Researcher: The target is a capsid protein, or possibly one domain of it, from the unclassified RNA viruses ShiM-2016.

Target sequence: MSTFSSLVIGSNTFIPTAPGYYSLSTRGFSDPRNQIKISGGKFNAKTGRVTAAVSRLWETDVTVAGLPVRSAAEVAIIMTLGRGITATNADVLLSDLNTLLDPARLDQILQGGF

Starting minibinder: SFEEAIKKFLEFAKEDGGGKVFFIEKDGKLALVQQFIKVEDGILYNVAIVDENGKVLVNVKVVLKNEKEMREFAKKKLKSH

A model of the two together, with the target as the first chain:
């Protein structure tokens, strides 16, 4: 059973379909994927490290030479938190990356900038 | 065809994380059902109905109490189309 009943982002609702899988509520058979996946934290008792991940996947049909092609975008956040690192600490890091990745910088990075 | 629709539905079900699937045929139509995760008011199902050519006639998500209610729902939809 999933920890969350549904996930709301703006006007979109993602409903649980399986453990860690959340799909857009309006997605039906044959529709492109539109989903959120959550890998809940995995604790390593030897090191005290916790690893977790959240991803956002979106597919769309585009036209290439008059033919439909299903294309996808996926963005993932992978968190590895060492001993004594709190969720509040991790939130600061997430906020930092969100601030860094404005549209212009994201475009530069996607074109191979570093 | 029903065979092509079944193949596509099995791939579709894997994309949503898998789960139990059901196929119910009646009157030249096929119900393609995936059982999702249990929610507060019952079990979430994805129900699609196709004709012999694979055309999608019904494509809904519904919360039902159990597999029995799901089969009754699917049969009712098969009868209506």
């Amino acid at each position: 059973m999933s920890t969350f009943s549904s996930l709301v982002i703006g006007s979109n609702t993602f409903i649980p379909t399986a453990p860690g899988y959340y799909s857009l509520s309006t997605r039906g058979f044959s529709d492109p994927r539109n989903q959120i996946k959550i890998s809940g934290g995995k604790f390593n008792a030897k090191t005290g490290r916790v690893t977790a991940a959240v991803s956002r996947l979106w597919e769309t049909d585009v036209t290439v030479a008059g033919l439909p092609v299903r294309s996808a975008a996926e963005v993932a956040i992978i968190m590895t938190l060492g001993r004594g690192i709190t969720a509040t600490n991790a939130d600061v890091l997430l906020s930092d990356l969100n601030t860094l990745l404005d549209p212009a910088r994201l475009d530069q990075i996607l074109q191979g900038g570093f | 065809s029903f065979e092509e629709a079944i193949k596509k539905f099995l791939e579709f079900a894997k994309e949503d994380g898998g789960g139990k699937v059901f196929f119910i045929e009646k009157d030249g139509k096929l119900a393609l059902v995936q059982q999702f995760i249990k929610v507060e008011d019952g079990i979430l199902y994805n129900v699609a109905i196709v004709d012999e050519n694979g055309k999608v006639l019904v494509n809904v998500k519904v919360v039902l109490k159990n597999e029995k209610e799901m089969r009754e729902f699917a049969k009712k939809k098969l009868k209506s189309h």

Where does the binder sit?

Modeller: Its first helix and three strands face the target's strand from Ile15 to Ala18, the neighbouring Ser23 and Gln35, and a loop bearing Arg27, Gly28, Phe29 and Arg33. Every structure and binding verdict here comes from computation, not experiment. Each trial mutates the template, meaning the best binder so far.

Researcher: The first trial is Glu15Asn. This helix glutamate forms a salt bridge with target Arg27, lies against Arg33 and hydrogen-bonds through its backbone to Gln35. Is predicted binding unchanged?

Modeller: No, it goes down, and the complex cannot be modelled reliably. Asparagine is shorter and neutral, so it probably suits those arginines less well.

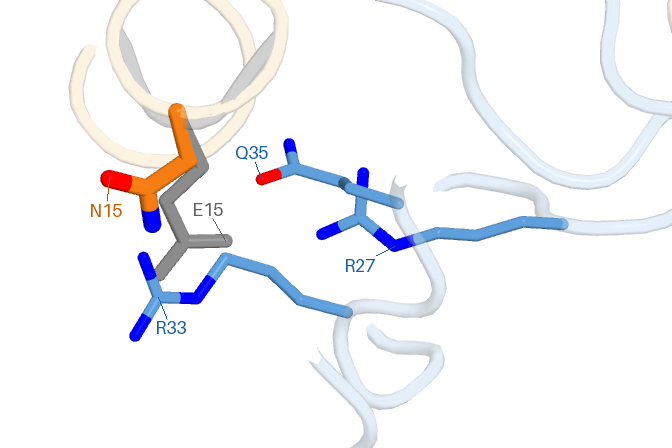
Glu15Asn beside target Arg27, Arg33 and Gln35, with the old side chain gray, the new one orange and target residues blue. Dashes in these pictures mark polar contacts in a single prediction; only those that persist from model to model count as bonds in the text.

Researcher: Leu32Ile changes a strand residue resting against target Phe29. Before I order it, is it expected to bind better or worse?

Modeller: Worse, with an uncertain placement. Isoleucine branches closer to the backbone, which may spoil the fit around the ring.

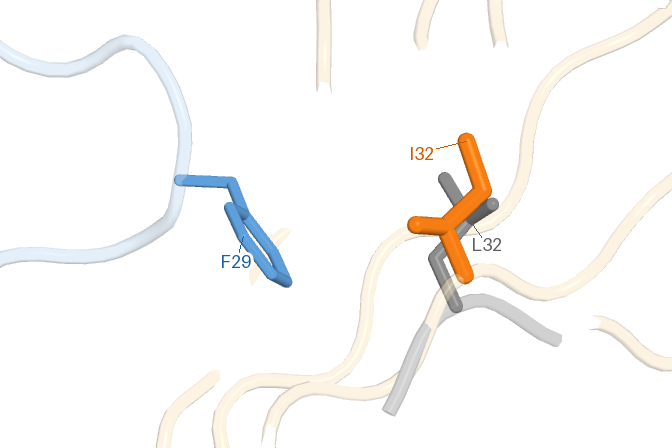
Leu32Ile with target Phe29.

Researcher: Glu15Leu revisits the glutamate beside target Arg27 and Arg33. Is the predicted effect on affinity positive, negative or null?

Modeller: Negative, and no dependable pose emerges. Both a polar and a greasy replacement lose ground, suggesting that the negative charge matters.

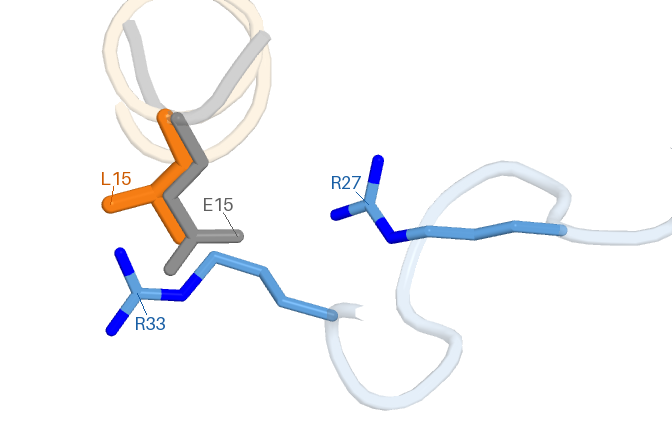
Glu15Leu with target Arg27 and Arg33.

Researcher: Phe36Tyr adds a hydroxyl to a strand residue lying against target Thr17. Is it modelled as worse than the template?

Modeller: No, it is better, and becomes the template. Tyrosine still rests on Thr17 and shows no new hydrogen bond, so the contacts don't explain the gain.

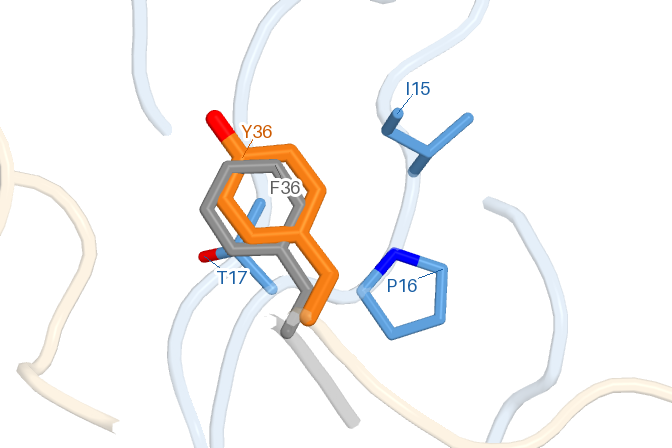
Phe36Tyr with target Ile15, Pro16 and Thr17.

Researcher: In Asn59Ala, the original strand residue contacts target Gly28 and Phe29 and hydrogen-bonds to the Phe29 backbone. Does computed binding stay the same?

Modeller: No, it falls. Alanine makes no lasting contact with the target. It is likely too short, and it lacks the amide that bonded to the loop.

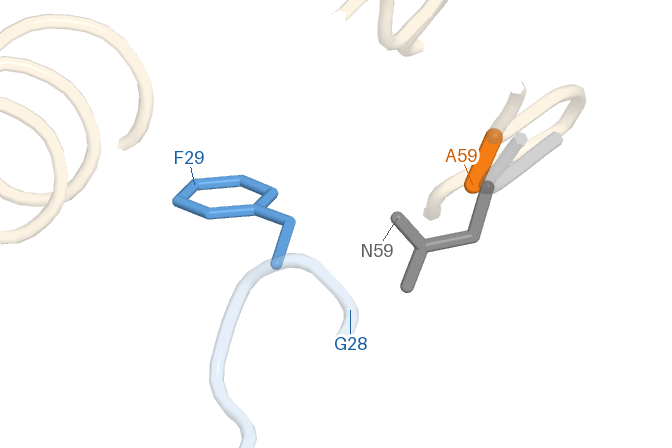
Asn59Ala with target Gly28 and Phe29.

Researcher: Ala48Met enlarges a strand residue touching target Phe29. Should I expect better or worse binding?

Modeller: Much worse, and the binder has no convincing placement. Methionine probably fills space that the target's ring needs.

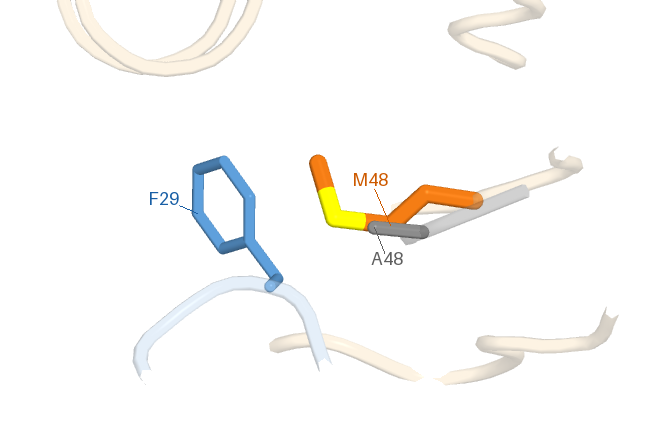
Ala48Met with target Phe29.

Researcher: Tyr36Ala comes with Lys61Leu. The tyrosine covers target Thr17, while the lysine lies against Ile15 and hydrogen-bonds to the backbones of Ser25 and Arg27. What is the predicted effect on affinity?

Modeller: Strongly negative, with no trustworthy pose. The pair removes both a ring and an amine that can donate hydrogen bonds to backbone carbonyls. Either loss could be responsible.

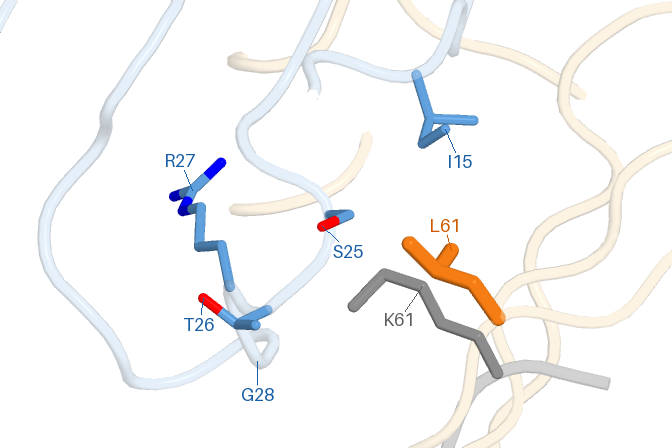
Lys61Leu with target Ile15, Ser25, Thr26, Arg27 and Gly28.

Researcher: Gly17Trp and Gly18His alter a binder loop. The first glycine grazes target Ala18 and Tyr21, the second Thr17 and Ala18. Is this variant predicted to bind worse?

Modeller: Yes, far worse, and its position is unresolved. Large rings may crowd the target, or the loop may need backbone angles that favor glycine. The two mutations can't be judged separately.

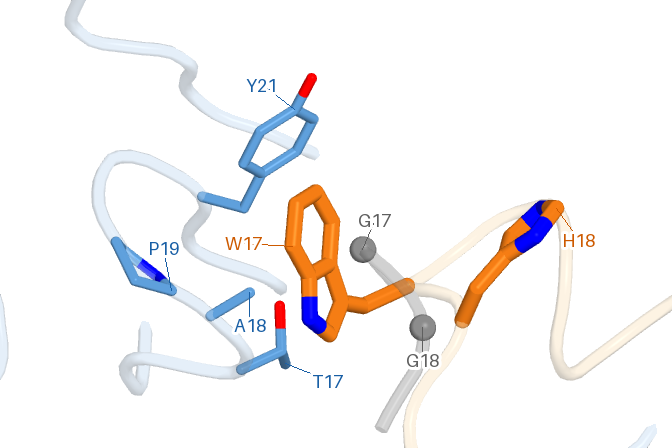
Gly17Trp and Gly18His with target Thr17, Ala18, Pro19 and Tyr21.

Researcher: Phe12Leu replaces a helix ring lying across target Arg27, Gly28 and Phe29. Does it leave modelled binding unchanged?

Modeller: No, binding drops sharply and the pose becomes unreliable. Leucine is hydrophobic too, but presumably cannot cover the loop as a broad, flat ring does.

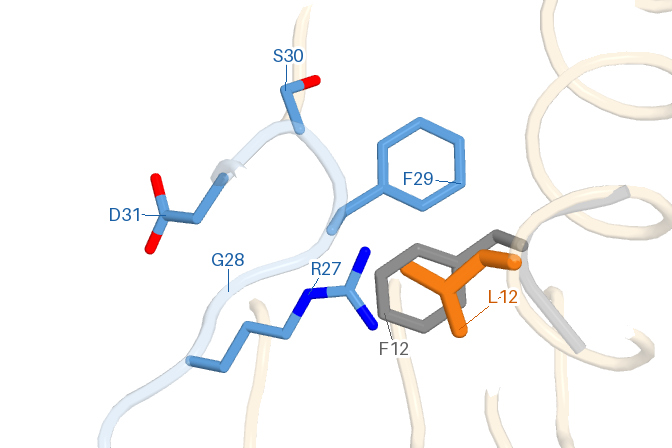
Phe12Leu with target Arg27, Gly28, Phe29, Ser30 and Asp31.

Researcher: Asp16Glu lengthens a helix residue that forms a salt bridge with target Arg27, hydrogen-bonds to Ser23, and meets Thr17 through packing and a backbone hydrogen bond. If I order it, should I expect better or worse binding?

Modeller: Much better, and it becomes the template. Glutamate keeps all those contacts and adds a hydrogen bond to target Gln35. The extra methylene probably lets the same charge reach further into this polar patch.

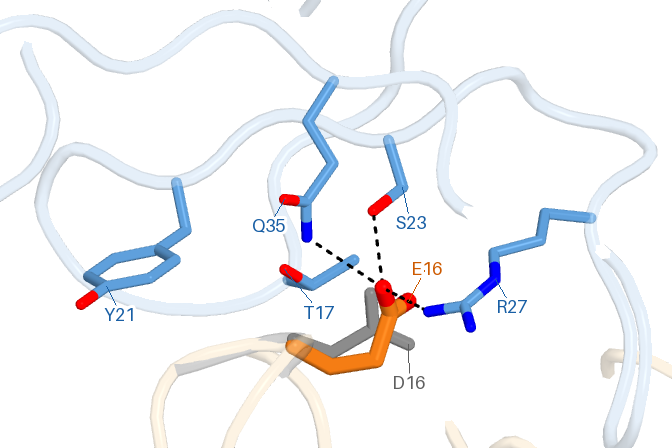
Asp16Glu with target Thr17, Tyr21, Ser23, Arg27 and Gln35.

Researcher: Ile37Val is paired with Glu52Lys. The strand isoleucine touches target Pro16, and the loop glutamate has no consistent target contact. Is the computed effect positive, negative or null?

Modeller: Positive, so both join the template. Valine contacts target Phe4, Pro16 and Ala18, while binder Lys52 stays off the interface. Binder Lys38 gains a backbone-to-backbone hydrogen bond with target Phe4, and binder Leu44 meets Ile15, though binder Lys61 loses its bond to Ser25. The smaller valine may let the strand settle closer, but the charge reversal could also contribute.

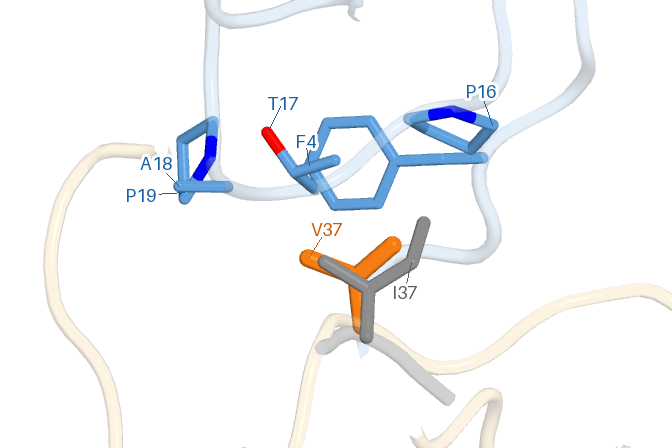
Ile37Val with target Phe4, Pro16, Thr17, Ala18 and Pro19.

Researcher: Phe9Val and Tyr36Asp replace rings that rest on target Phe29 and Thr17, respectively. Is the predicted binding worse?

Modeller: Yes, by a wide margin, with no credible pose. Valine offers less surface, and aspartate puts a charge where a ring was packed. Either or both may be costly.

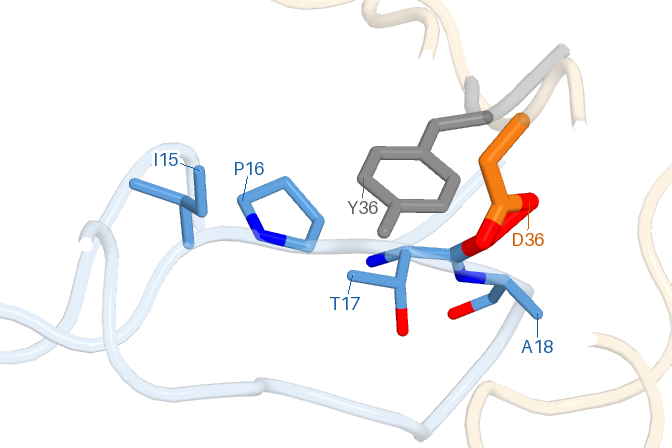
Tyr36Asp with target Ile15, Pro16, Thr17 and Ala18.

Researcher: Ala5Leu enlarges a helix residue that just brushes target Phe29. Is binding expected to be unchanged?

Modeller: Yes, roughly, so the template stays. Leucine also only brushes the ring. Binder Lys61 regains its bond to target Ser25, while binder Val56 and Asn59 stop packing against Phe29. The added bulk seems to buy nothing overall.

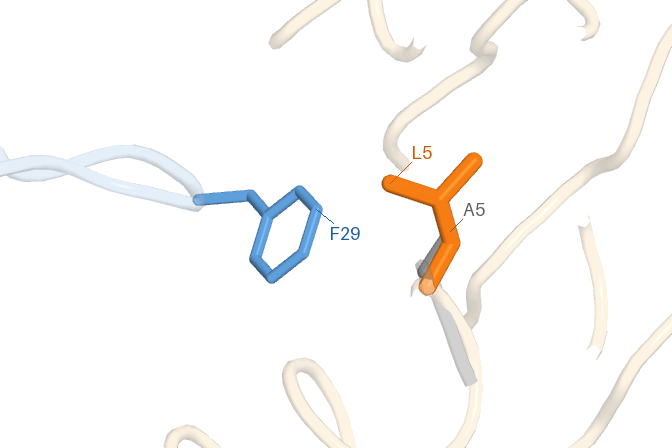
Ala5Leu with target Phe29.

Researcher: Val39Ile changes a strand residue in glancing contact with target Thr3, Phe4 and Pro16. Would it be a better or worse one to order?

Modeller: Neither; predicted binding is about the same, and it isn't kept. Isoleucine skims the same residues, and binder Lys38 picks up contact with target Thr3. One more carbon at this edge apparently matters little.

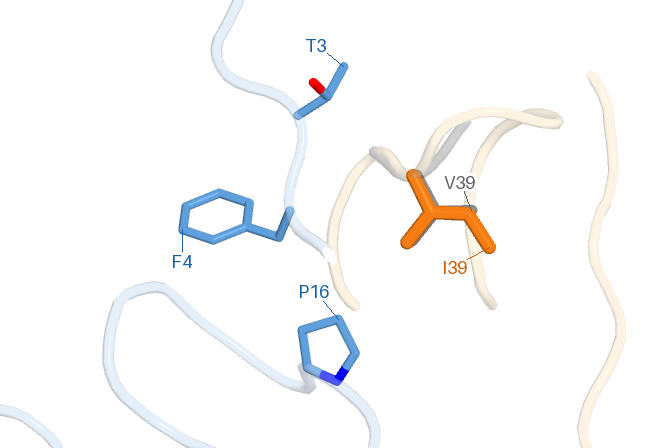
Val39Ile with target Thr3, Phe4 and Pro16.

Researcher: Tyr36Thr changes only the ring on target Thr17. Which way does computed affinity move, if at all?

Modeller: Steeply down. Threonine still touches Thr17, while binder Lys61 shifts its packing from target Ile15 to Ser25. This single mutation suggests that a hydroxyl on a small side chain cannot substitute for the ring's surface.

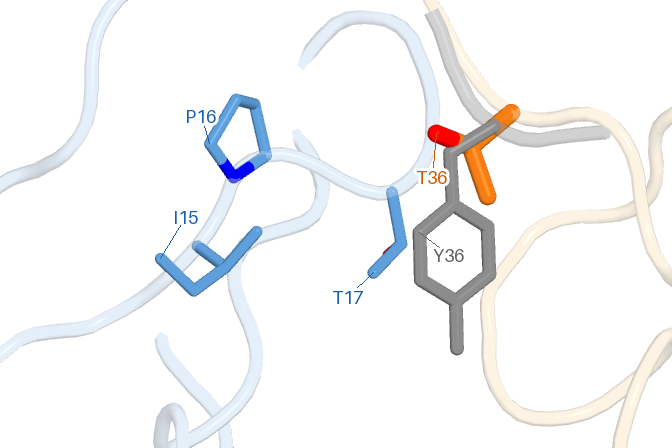
Tyr36Thr with target Ile15, Pro16 and Thr17.

Researcher: Tyr36Met comes with Glu40Arg. The tyrosine sits on target Thr17, and the loop glutamate lightly touches Thr3 and Phe4. Is this modelled as worse than the template?

Modeller: Yes, much worse. Methionine keeps contact with Thr17, and binder Val37 now touches it too, but the arginine has no stable partner. Binder Val37 and Lys38 lose target Phe4, and binder Leu44 loses Ile15. That fits a need for a ring at position 36, although the arginine could share the blame.

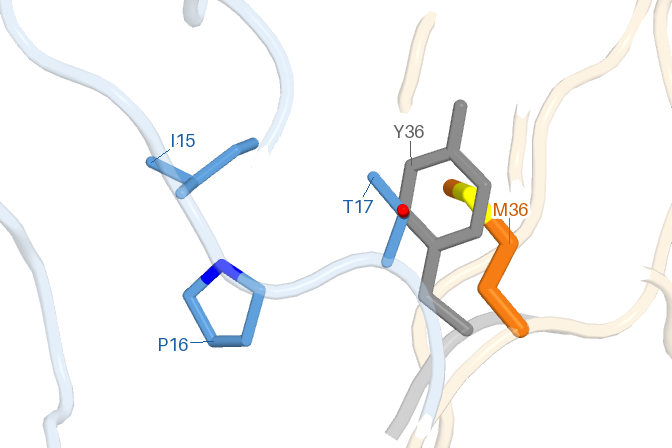
Tyr36Met with target Ile15, Pro16 and Thr17.

Researcher: Gly17Ile is combined with Val39Tyr. The glycine grazes target Ala18 and Tyr21, and the valine grazes Thr3, Phe4 and Pro16. Does predicted binding hold steady?

Modeller: No, it declines. Isoleucine packs against target Tyr21, and the new tyrosine contacts Ser5 and Pro16 and hydrogen-bonds to the Ser5 backbone. Binder Tyr36 also reaches target Ile15, and binder Lys61 bonds to Ser25. However, binder Lys8 and Leu32 lose target Phe29, and binder Glu16 loses its bond to Gln35. Together, the larger residues seem to trade central contacts for peripheral ones.

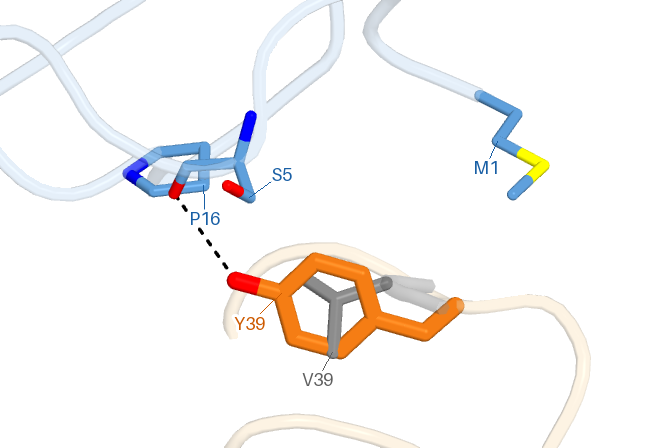
Val39Tyr with target Met1, Ser5 and Pro16, the old binder laid onto the new pose.

Researcher: Which design is best overall?

Modeller: The one carrying Asp16Glu, Phe36Tyr, Ile37Val and Glu52Lys. It is predicted to bind far better than the start, with a confidently modelled interface.

Final sequence: SFEEAIKKFLEFAKEEGGGKVFFIEKDGKLALVQQYVKVEDGILYNVAIVDKNGKVLVNVKVVLKNEKEMREFAKKKLKSH

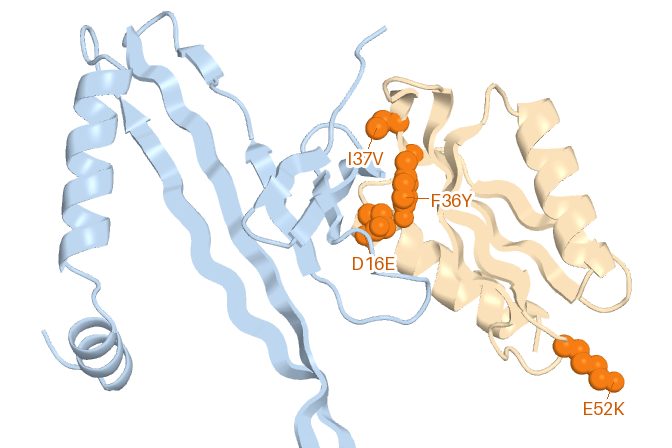
The whole final complex, with the target pale blue, the binder pale orange and side chains that differ from the start as orange spheres.

Researcher: What does this target want from a binder?

Modeller: The predictions favor a close-fitting pocket for target Phe29, lined by binder Lys8, Phe9, Phe12, Leu32, Ala48, Val56 and Asn59. Within it, they prefer an aromatic ring at 12, leucine over isoleucine at 32, a small residue at 48, and an amide at 59 to bond with the target backbone.

Beside target Arg27 they favor glutamates at binder positions 15 and 16, the latter long enough to reach both Ser23 and Gln35. Against target Thr17 they favor a ring at binder position 36, with tyrosine ahead of phenylalanine. Binder Val37, Lys38, Leu44 and Lys61 complete the modelled interface along target Phe4 and Ile15 to Ala18, though none is tested alone.

The predictions argue against neutralizing binder position 15, giving up the rings at 12 or 36, or crowding 48. Bulk at the binder's loop glycines also looks unfavorable, though that evidence comes only from paired mutations. Larger side chains at edge positions 5 and 39 bring no predicted gain, and new contacts there seem not to be worth loosening the hold on target Phe29.